# Mutating a minibinder against a Thermaerobacter DNA polymerase beta domain protein

The target is a DNA polymerase beta domain protein region from Thermaerobacter.

Target sequence: MQVRVWKIDRGAVLEQVKRWADDLLRRVAEVEAVVLFGSMARGDATAHSDVDLLIVLRQSDLPFHERGRSIPHPPVPVPVELFPYTVAEVETMLREGWGMAVPAARDGLVLAERDGAWKALISG

Starting binder sequence: MASRAWRRVKRRLKRIIRRLRRLAEERGNEDLIEFADEVLAKIEKAPEHRRDSVIYRVDRFLFQSYYYGVISREEARRYLRILERIRRIRR

The predicted pose of the binder on its target:
């Protein structure tokens, strides 16, 4: 049964996504970082807000639009969007001041990262 | 419920993607063509409360179009300004 106007428990959602992100890093060697961005990261989420996740990959042999198909979504009661980009693509976004890597670096919440990989990317 | 403003935004975004799809076709970039078709489908079926998700998907497509050299940096920046104006439009 769908509850009327649901107040999303942001904390519970974030806790579940964090655990999922930690599991993803453990299971998928190519994943360097998982960064939450968008309204959920900024704390201005509404009942209809998505969980938007930047998935930083060391590399990928897949076309960019196919990369997310093999990544299971976190088990949360809100829509999830995965944005899998390689390190090289993220570096280009940051250098050009473009793409979602910029707001992820500015307002993002790092849910999981390998050996400071995200910190190194946004510092360099 | 989709507003008239939202339907107009969807039409404008689809027009942009179709133009870039044609450029990808001219260059034989099969991956961008497939991505464009996925983005078009996402735009078509998206309800108004999913507009941020659509905008992020279009932004990703613009970046890939630039990254693979289908559009210049200057062209990409013009499209990004359009996305920013759309982001500011109230429902």

Every structure and outcome here is computed, with no affinity measurement behind it.

## Step 1: Tyrosine 66 to phenylalanine

This mutation in binder helix 3 is predicted to be beneficial. Removing the hydroxyl ends a hydrogen bond to target Glu96, but the ring still rests against Glu96 and Trp98, suggesting that the bond is dispensable. The mutant becomes the parent, the design on which further mutations are built and judged.

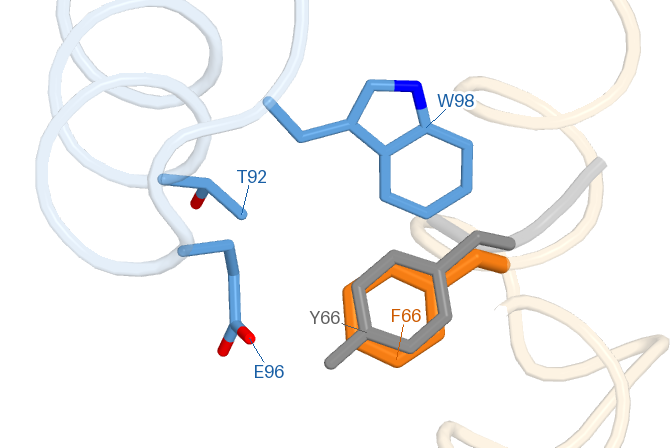
Tyrosine 66 (gray) to phenylalanine (orange), with target Thr92, Glu96 and Trp98 in blue. Dashes in these pictures mark polar contacts in a single prediction; the text goes by what most predictions agree on, which may be fewer bonds.

## Step 2: Alanine 76 to glutamine

The calculation strongly disfavors glutamine, and the parent stays. The alanine, in helix 4, sits against target Trp98. A longer, polar side chain may not fit there, though the mutant cannot be placed reliably enough to tell.

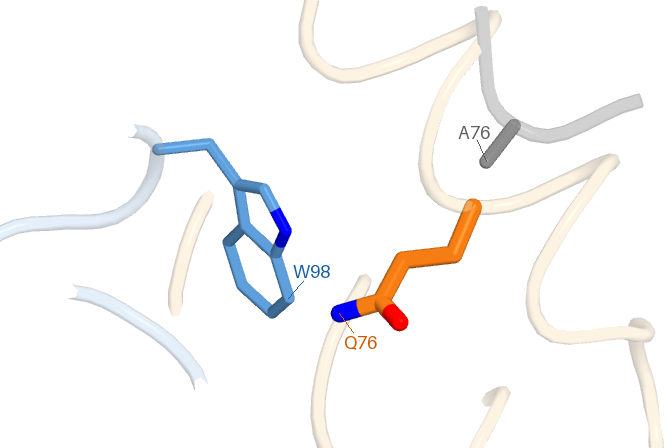
Alanine 76 to glutamine, beside target Trp98.

## Step 3: Leucine 32 to tryptophan, phenylalanine 66 to tyrosine

The pair ranks worse and is dropped. In helix 2, leucine touches target Phe64, whereas tryptophan finds no lasting partner. Tyrosine regains the hydrogen bond to target Glu96 but no longer packs against that residue. Either mutation could contribute to the decline.

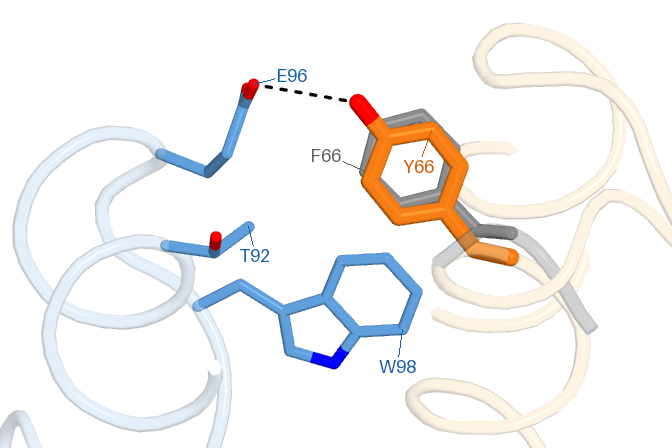
Phenylalanine 66 to tyrosine, with target Thr92, Glu96 and Trp98.

## Step 4: Phenylalanine 35 to leucine, tyrosine 56 to asparagine

Together these are expected to enhance affinity, and both are kept. In helix 2, leucine only grazes target His65, where phenylalanine met both Phe64 and His65. In helix 3, asparagine gives up target Phe83 but keeps Met100, which binder Asp59 now also reaches. These mostly thinner contacts do not explain the gain.

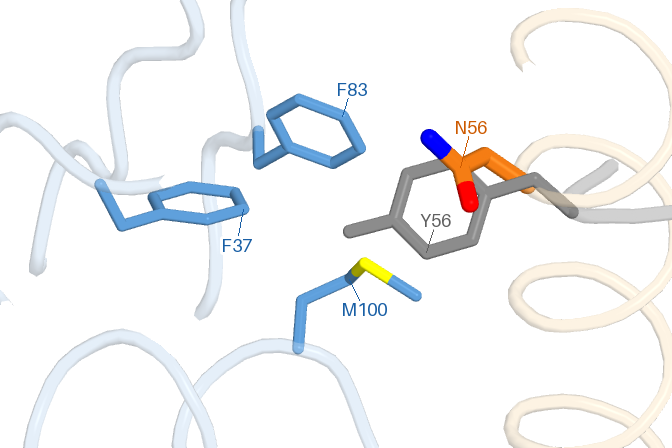
Tyrosine 56 to asparagine, with target Phe37, Phe83 and Met100.

## Step 5: Tyrosine 68 to valine

Valine is predicted to be neutral and is not adopted. Neither side chain at this helix 3 position holds a consistent contact with the target, which may be why the ring is expendable.

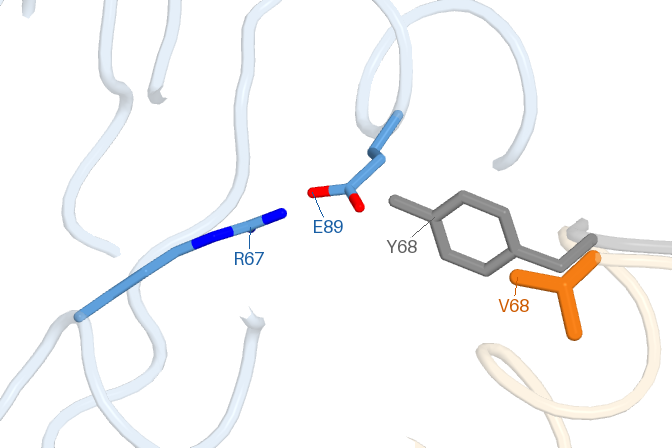
Tyrosine 68 to valine, with target Arg67 and Glu89.

## Step 6: Asparagine 56 to tryptophan

The mutant ranks about level with the parent, so asparagine stays. Tryptophan extends beyond target Met100 to Phe37, Phe83 and Pro103, while binder Asp59 loses its Met100 contact. Covering more hydrophobic surface does not automatically improve a prediction.

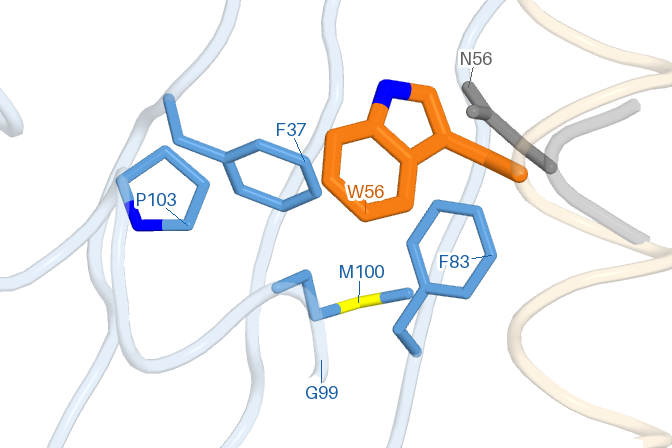
Asparagine 56 to tryptophan, among target Phe37, Phe83, Met100 and Pro103.

## Step 7: Glutamate 34 to arginine

This charge reversal in helix 2 is expected to leave affinity about unchanged and is set aside. Arginine removes a negative charge near target Glu66 and still leans on His65, but forfeits glutamate's hydrogen bond to that histidine. The two effects may cancel.

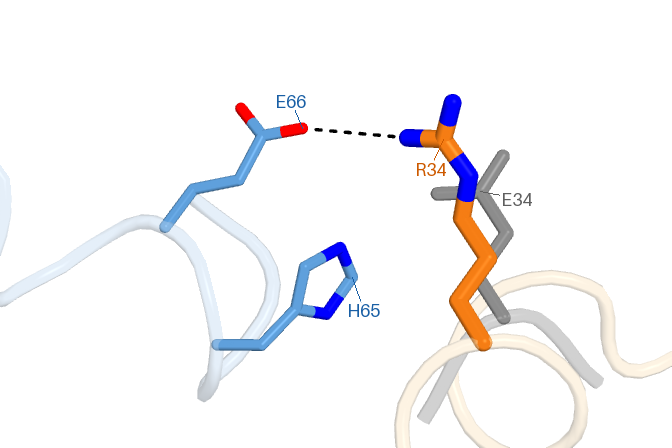
Glutamate 34 to arginine, with target His65 and Glu66.

## Step 8: Glutamate 38 to proline

Proline is predicted to be deleterious and is rejected. Glutamate's faint contact with target His65 disappears, as does the hydrogen bond from binder Glu34 to that histidine. Proline lacks the backbone amide hydrogen that helices rely on, so it plausibly distorts helix 2.

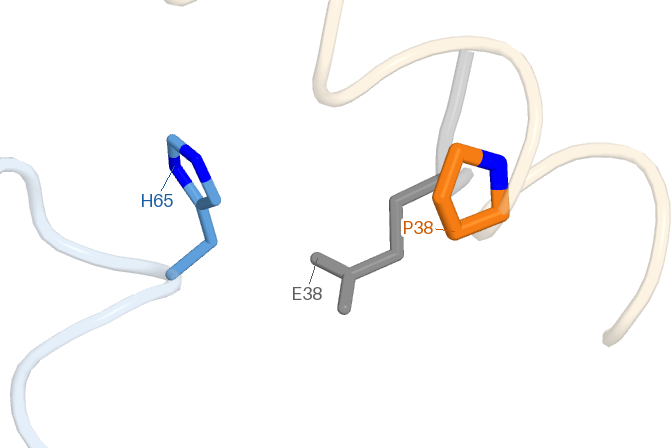
Glutamate 38 to proline, near target His65.

## Step 9: Phenylalanine 66 to asparagine

This design ranks far worse, and phenylalanine stays. Asparagine still reaches target Trp98 but not Glu96, and binder Leu62 loses Trp98. New contacts around target Phe64 apparently cannot compensate. A small amide seems a poor substitute for an aromatic ring here.

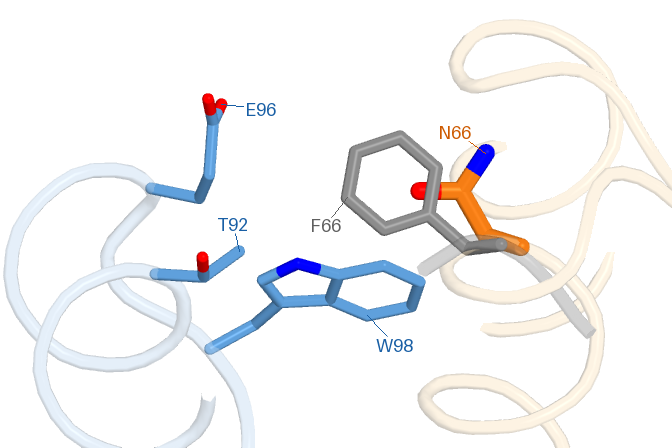
Phenylalanine 66 to asparagine, with target Thr92, Glu96 and Trp98.

## Step 10: Aspartate 31 to tyrosine

The calculation is indifferent to this helix 2 mutation, and the parent stands. Both residues lie against target Pro63, so the ring seems to add little. Elsewhere, the binder gains a contact with target Ala88 but loses one with Met100, along with hydrogen bonds to His65 and Glu81.

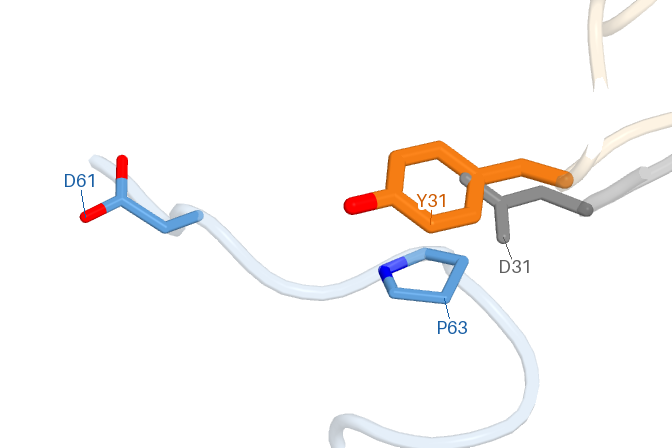
Aspartate 31 to tyrosine, with target Asp61 and Pro63.

## Step 11: Alanine 76 to tryptophan

Tryptophan is expected to reduce affinity sharply and is discarded. As with glutamine, no trustworthy arrangement of the complex emerges. Since polar and aromatic replacements both fare badly, size is the likely problem: alanine's methyl group may be all that fits against target Trp98.

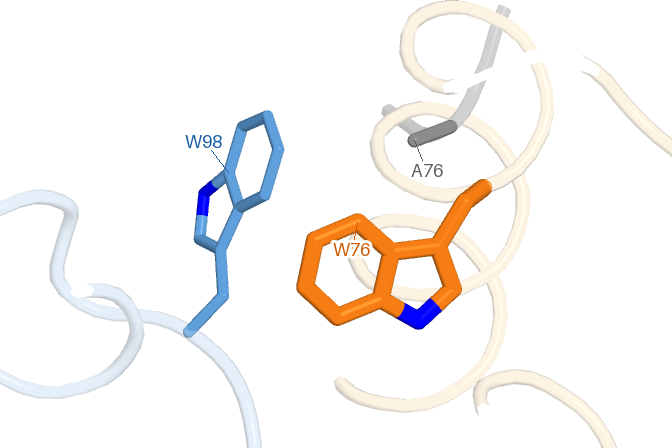
Alanine 76 to tryptophan, beside target Trp98.

## Step 12: Asparagine 56 to tyrosine, glutamine 64 to histidine, phenylalanine 66 to tyrosine

The trio is strongly disfavored by the calculation, and none is kept. Binder Tyr56 trades target Met100 for Phe37, Gly38, Asp52 and Phe83. Binder His64 adds target Tyr85 but lacks glutamine's hydrogen bond to Glu89, while binder Tyr66 bonds to target Glu96 again. No single mutation can be blamed.

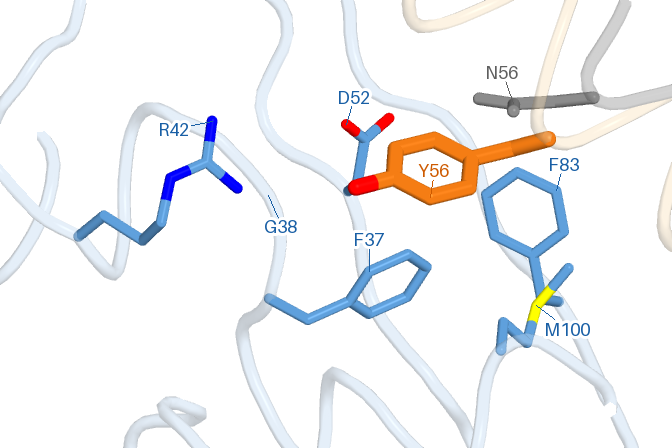
Asparagine 56 to tyrosine, with target Phe37, Gly38, Asp52, Phe83 and Met100.

## Step 13: Serine 53 to methionine

Methionine ranks better and joins the parent. Serine, in helix 3, hydrogen-bonds to target Glu81, whereas methionine lies against that residue. Glutamate has nonpolar carbons as well as a charged tip, and covering them may be worth more than a hydrogen bond that competes with water.

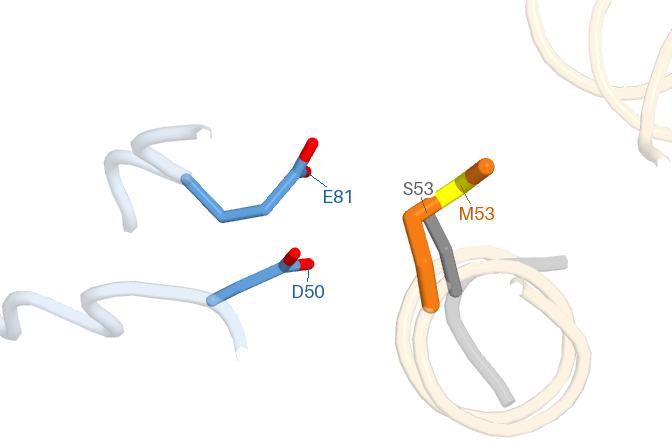
Serine 53 to methionine, with target Asp50 and Glu81.

## Step 14: Glutamine 64 to phenylalanine

This helix 3 mutation is predicted to be deleterious, so glutamine remains. The ring touches target Phe64, Tyr85 and Glu89 but cannot make glutamine's hydrogen bond to Glu89. Binder Arg60 also leaves target Leu82 and Phe83 for Tyr85. Lost polarity or a displaced neighbor could account for the result.

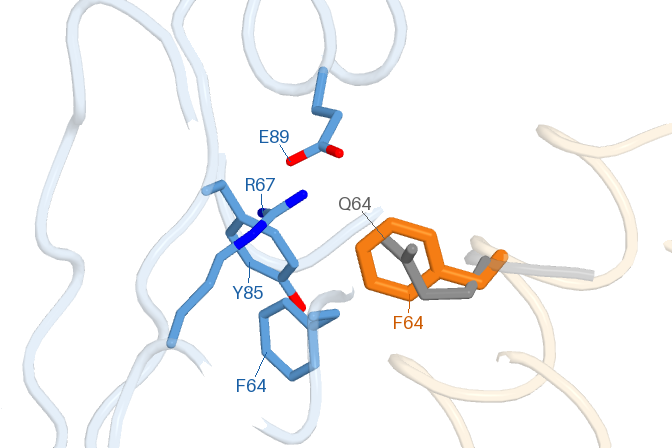
Binder glutamine 64 to phenylalanine, with target Phe64, Tyr85 and Glu89.

## Step 15: Aspartate 31 to asparagine

The predicted effect is neutral, leaving the parent unchanged. Asparagine meets target Pro63 just as aspartate and tyrosine do, suggesting that this contact depends little on charge or size.

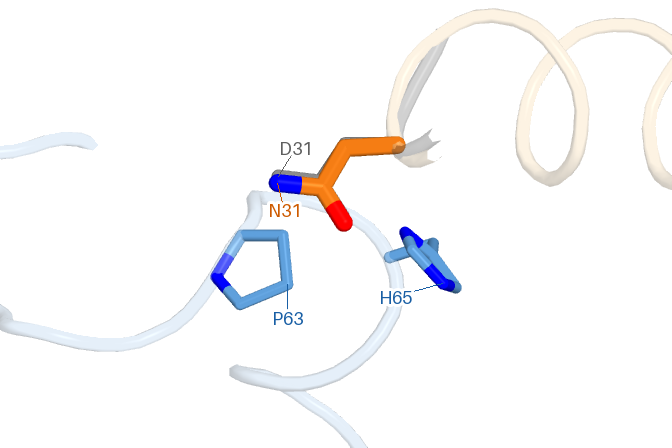
Aspartate 31 to asparagine, with target Pro63 and His65.

## Step 16: Aspartate 31 to leucine, histidine 49 to tyrosine, phenylalanine 63 to leucine

This combination ranks far worse and is dropped. The binder shifts, and its residue 31 moves from target Pro63 to His65, while its loop residue 49 stays on target His48. In helix 3, Leu63 keeps target Trp98 but exchanges Glu89, Thr92 and Met93 for Phe64 and Tyr85. Losing a well-seated ring may unsettle the interface, although that mutation is not tested alone.

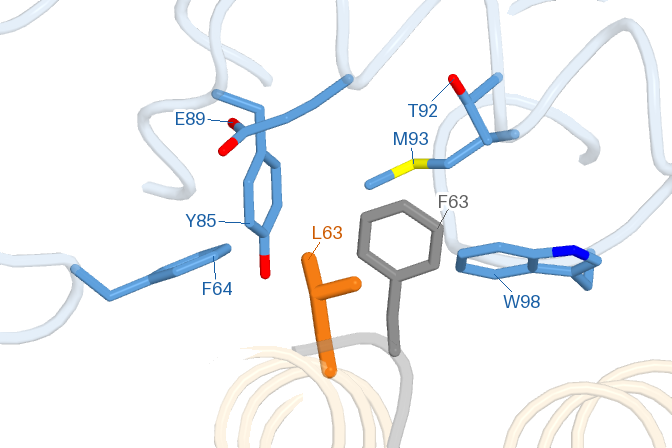
Phenylalanine 63 to leucine, among target Phe64, Tyr85, Glu89, Thr92, Met93 and Trp98.

## Step 17: Aspartate 31 to asparagine, aspartate 59 to serine, arginine 60 to asparagine

The calculation favors this set, and all three enter the parent. In helix 3, Ser59 only brushes target Trp98 and Met100, where aspartate rested on Met100. Binder Asn60 keeps target Phe64 and hydrogen-bonds to Tyr85. Binder Arg57 takes over Arg60's contacts with target Phe83 and the Leu82 backbone, while binder Gln64 loses its bond to target Glu89.

Binder Asn31, still on target Pro63, is neutral alone, so the gain probably involves position 59, 60 or both.

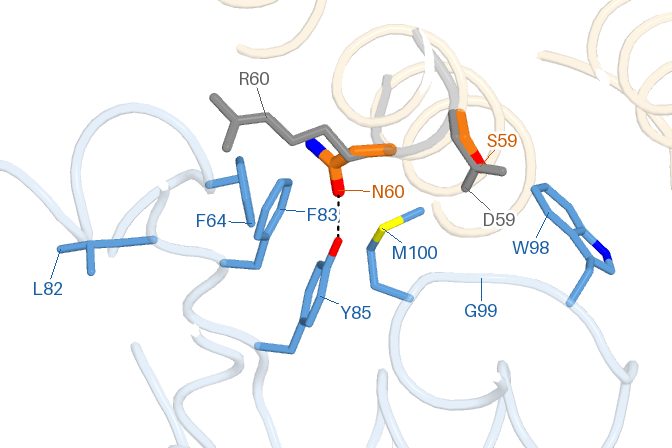
Arginine 60 to asparagine and aspartate 59 to serine, with target Phe64, Leu82, Phe83, Tyr85, Trp98 and Met100.

## Step 18: Phenylalanine 66 to tyrosine

Restoring the hydroxyl is predicted to be neutral, and phenylalanine is retained. The hydrogen bond to target Glu96 returns, with the ring still against Glu96 and Trp98. The bond again brings no evident benefit, and phenylalanine's earlier advantage appears to depend on the surrounding sequence.

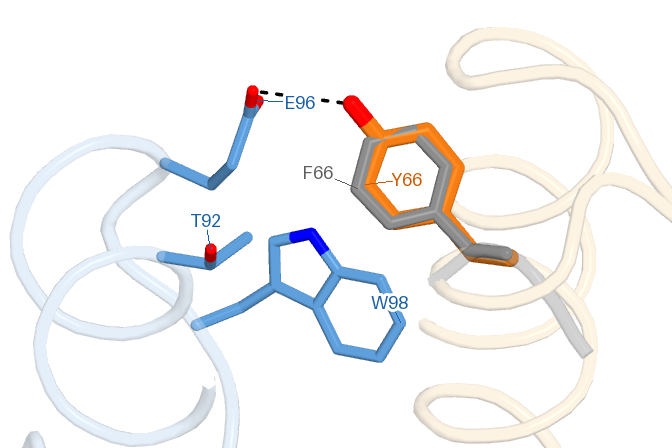
Phenylalanine 66 to tyrosine, with target Thr92, Glu96 and Trp98.

## What the predictions favor

The best design comes from step 17 and ranks far better than the start, with a confidently predicted interface. It carries Asn31, Leu35, Met53, Asn56, Ser59, Asn60 and Phe66.

Final binder sequence: MASRAWRRVKRRLKRIIRRLRRLAEERGNENLIELADEVLAKIEKAPEHRRDMVINRVSNFLFQSFYYGVISREEARRYLRILERIRRIRR

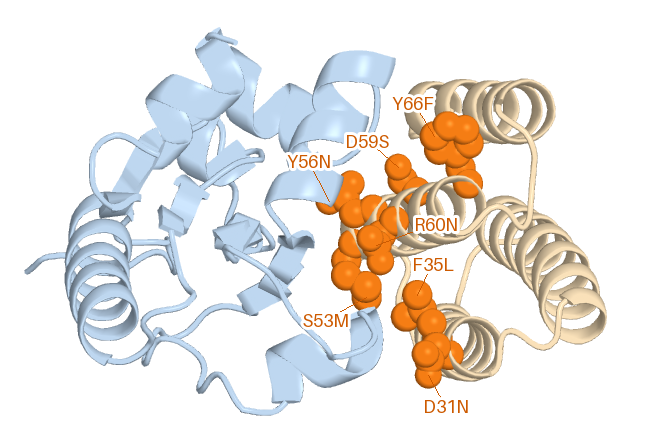
The final complex, with the target pale blue, the binder pale orange and mutated side chains as orange spheres.

The predictions favor a close hydrophobic fit around target Trp98, supplied by binder Leu62, Phe63, Leu80, an aromatic ring at 66 and a small alanine at 76. Alongside, binder Arg73 and Arg77 form salt bridges with target Glu96.

At target Glu81, methionine is preferred to serine at binder position 53, accompanied by salt bridges from binder Arg50 and Arg57. Around target Phe64, His65 and Tyr85, the favored binder uses Leu35, glutamates at 34 and 38, and amides at 60 and 64. Binder positions 31, 34, 56 and 68 tolerate quite different side chains.

The calculations argue against bulk at binder position 76, a small polar residue at 66, proline at 38 and phenylalanine at 64. More tentatively, they also argue against giving up the ring at 63.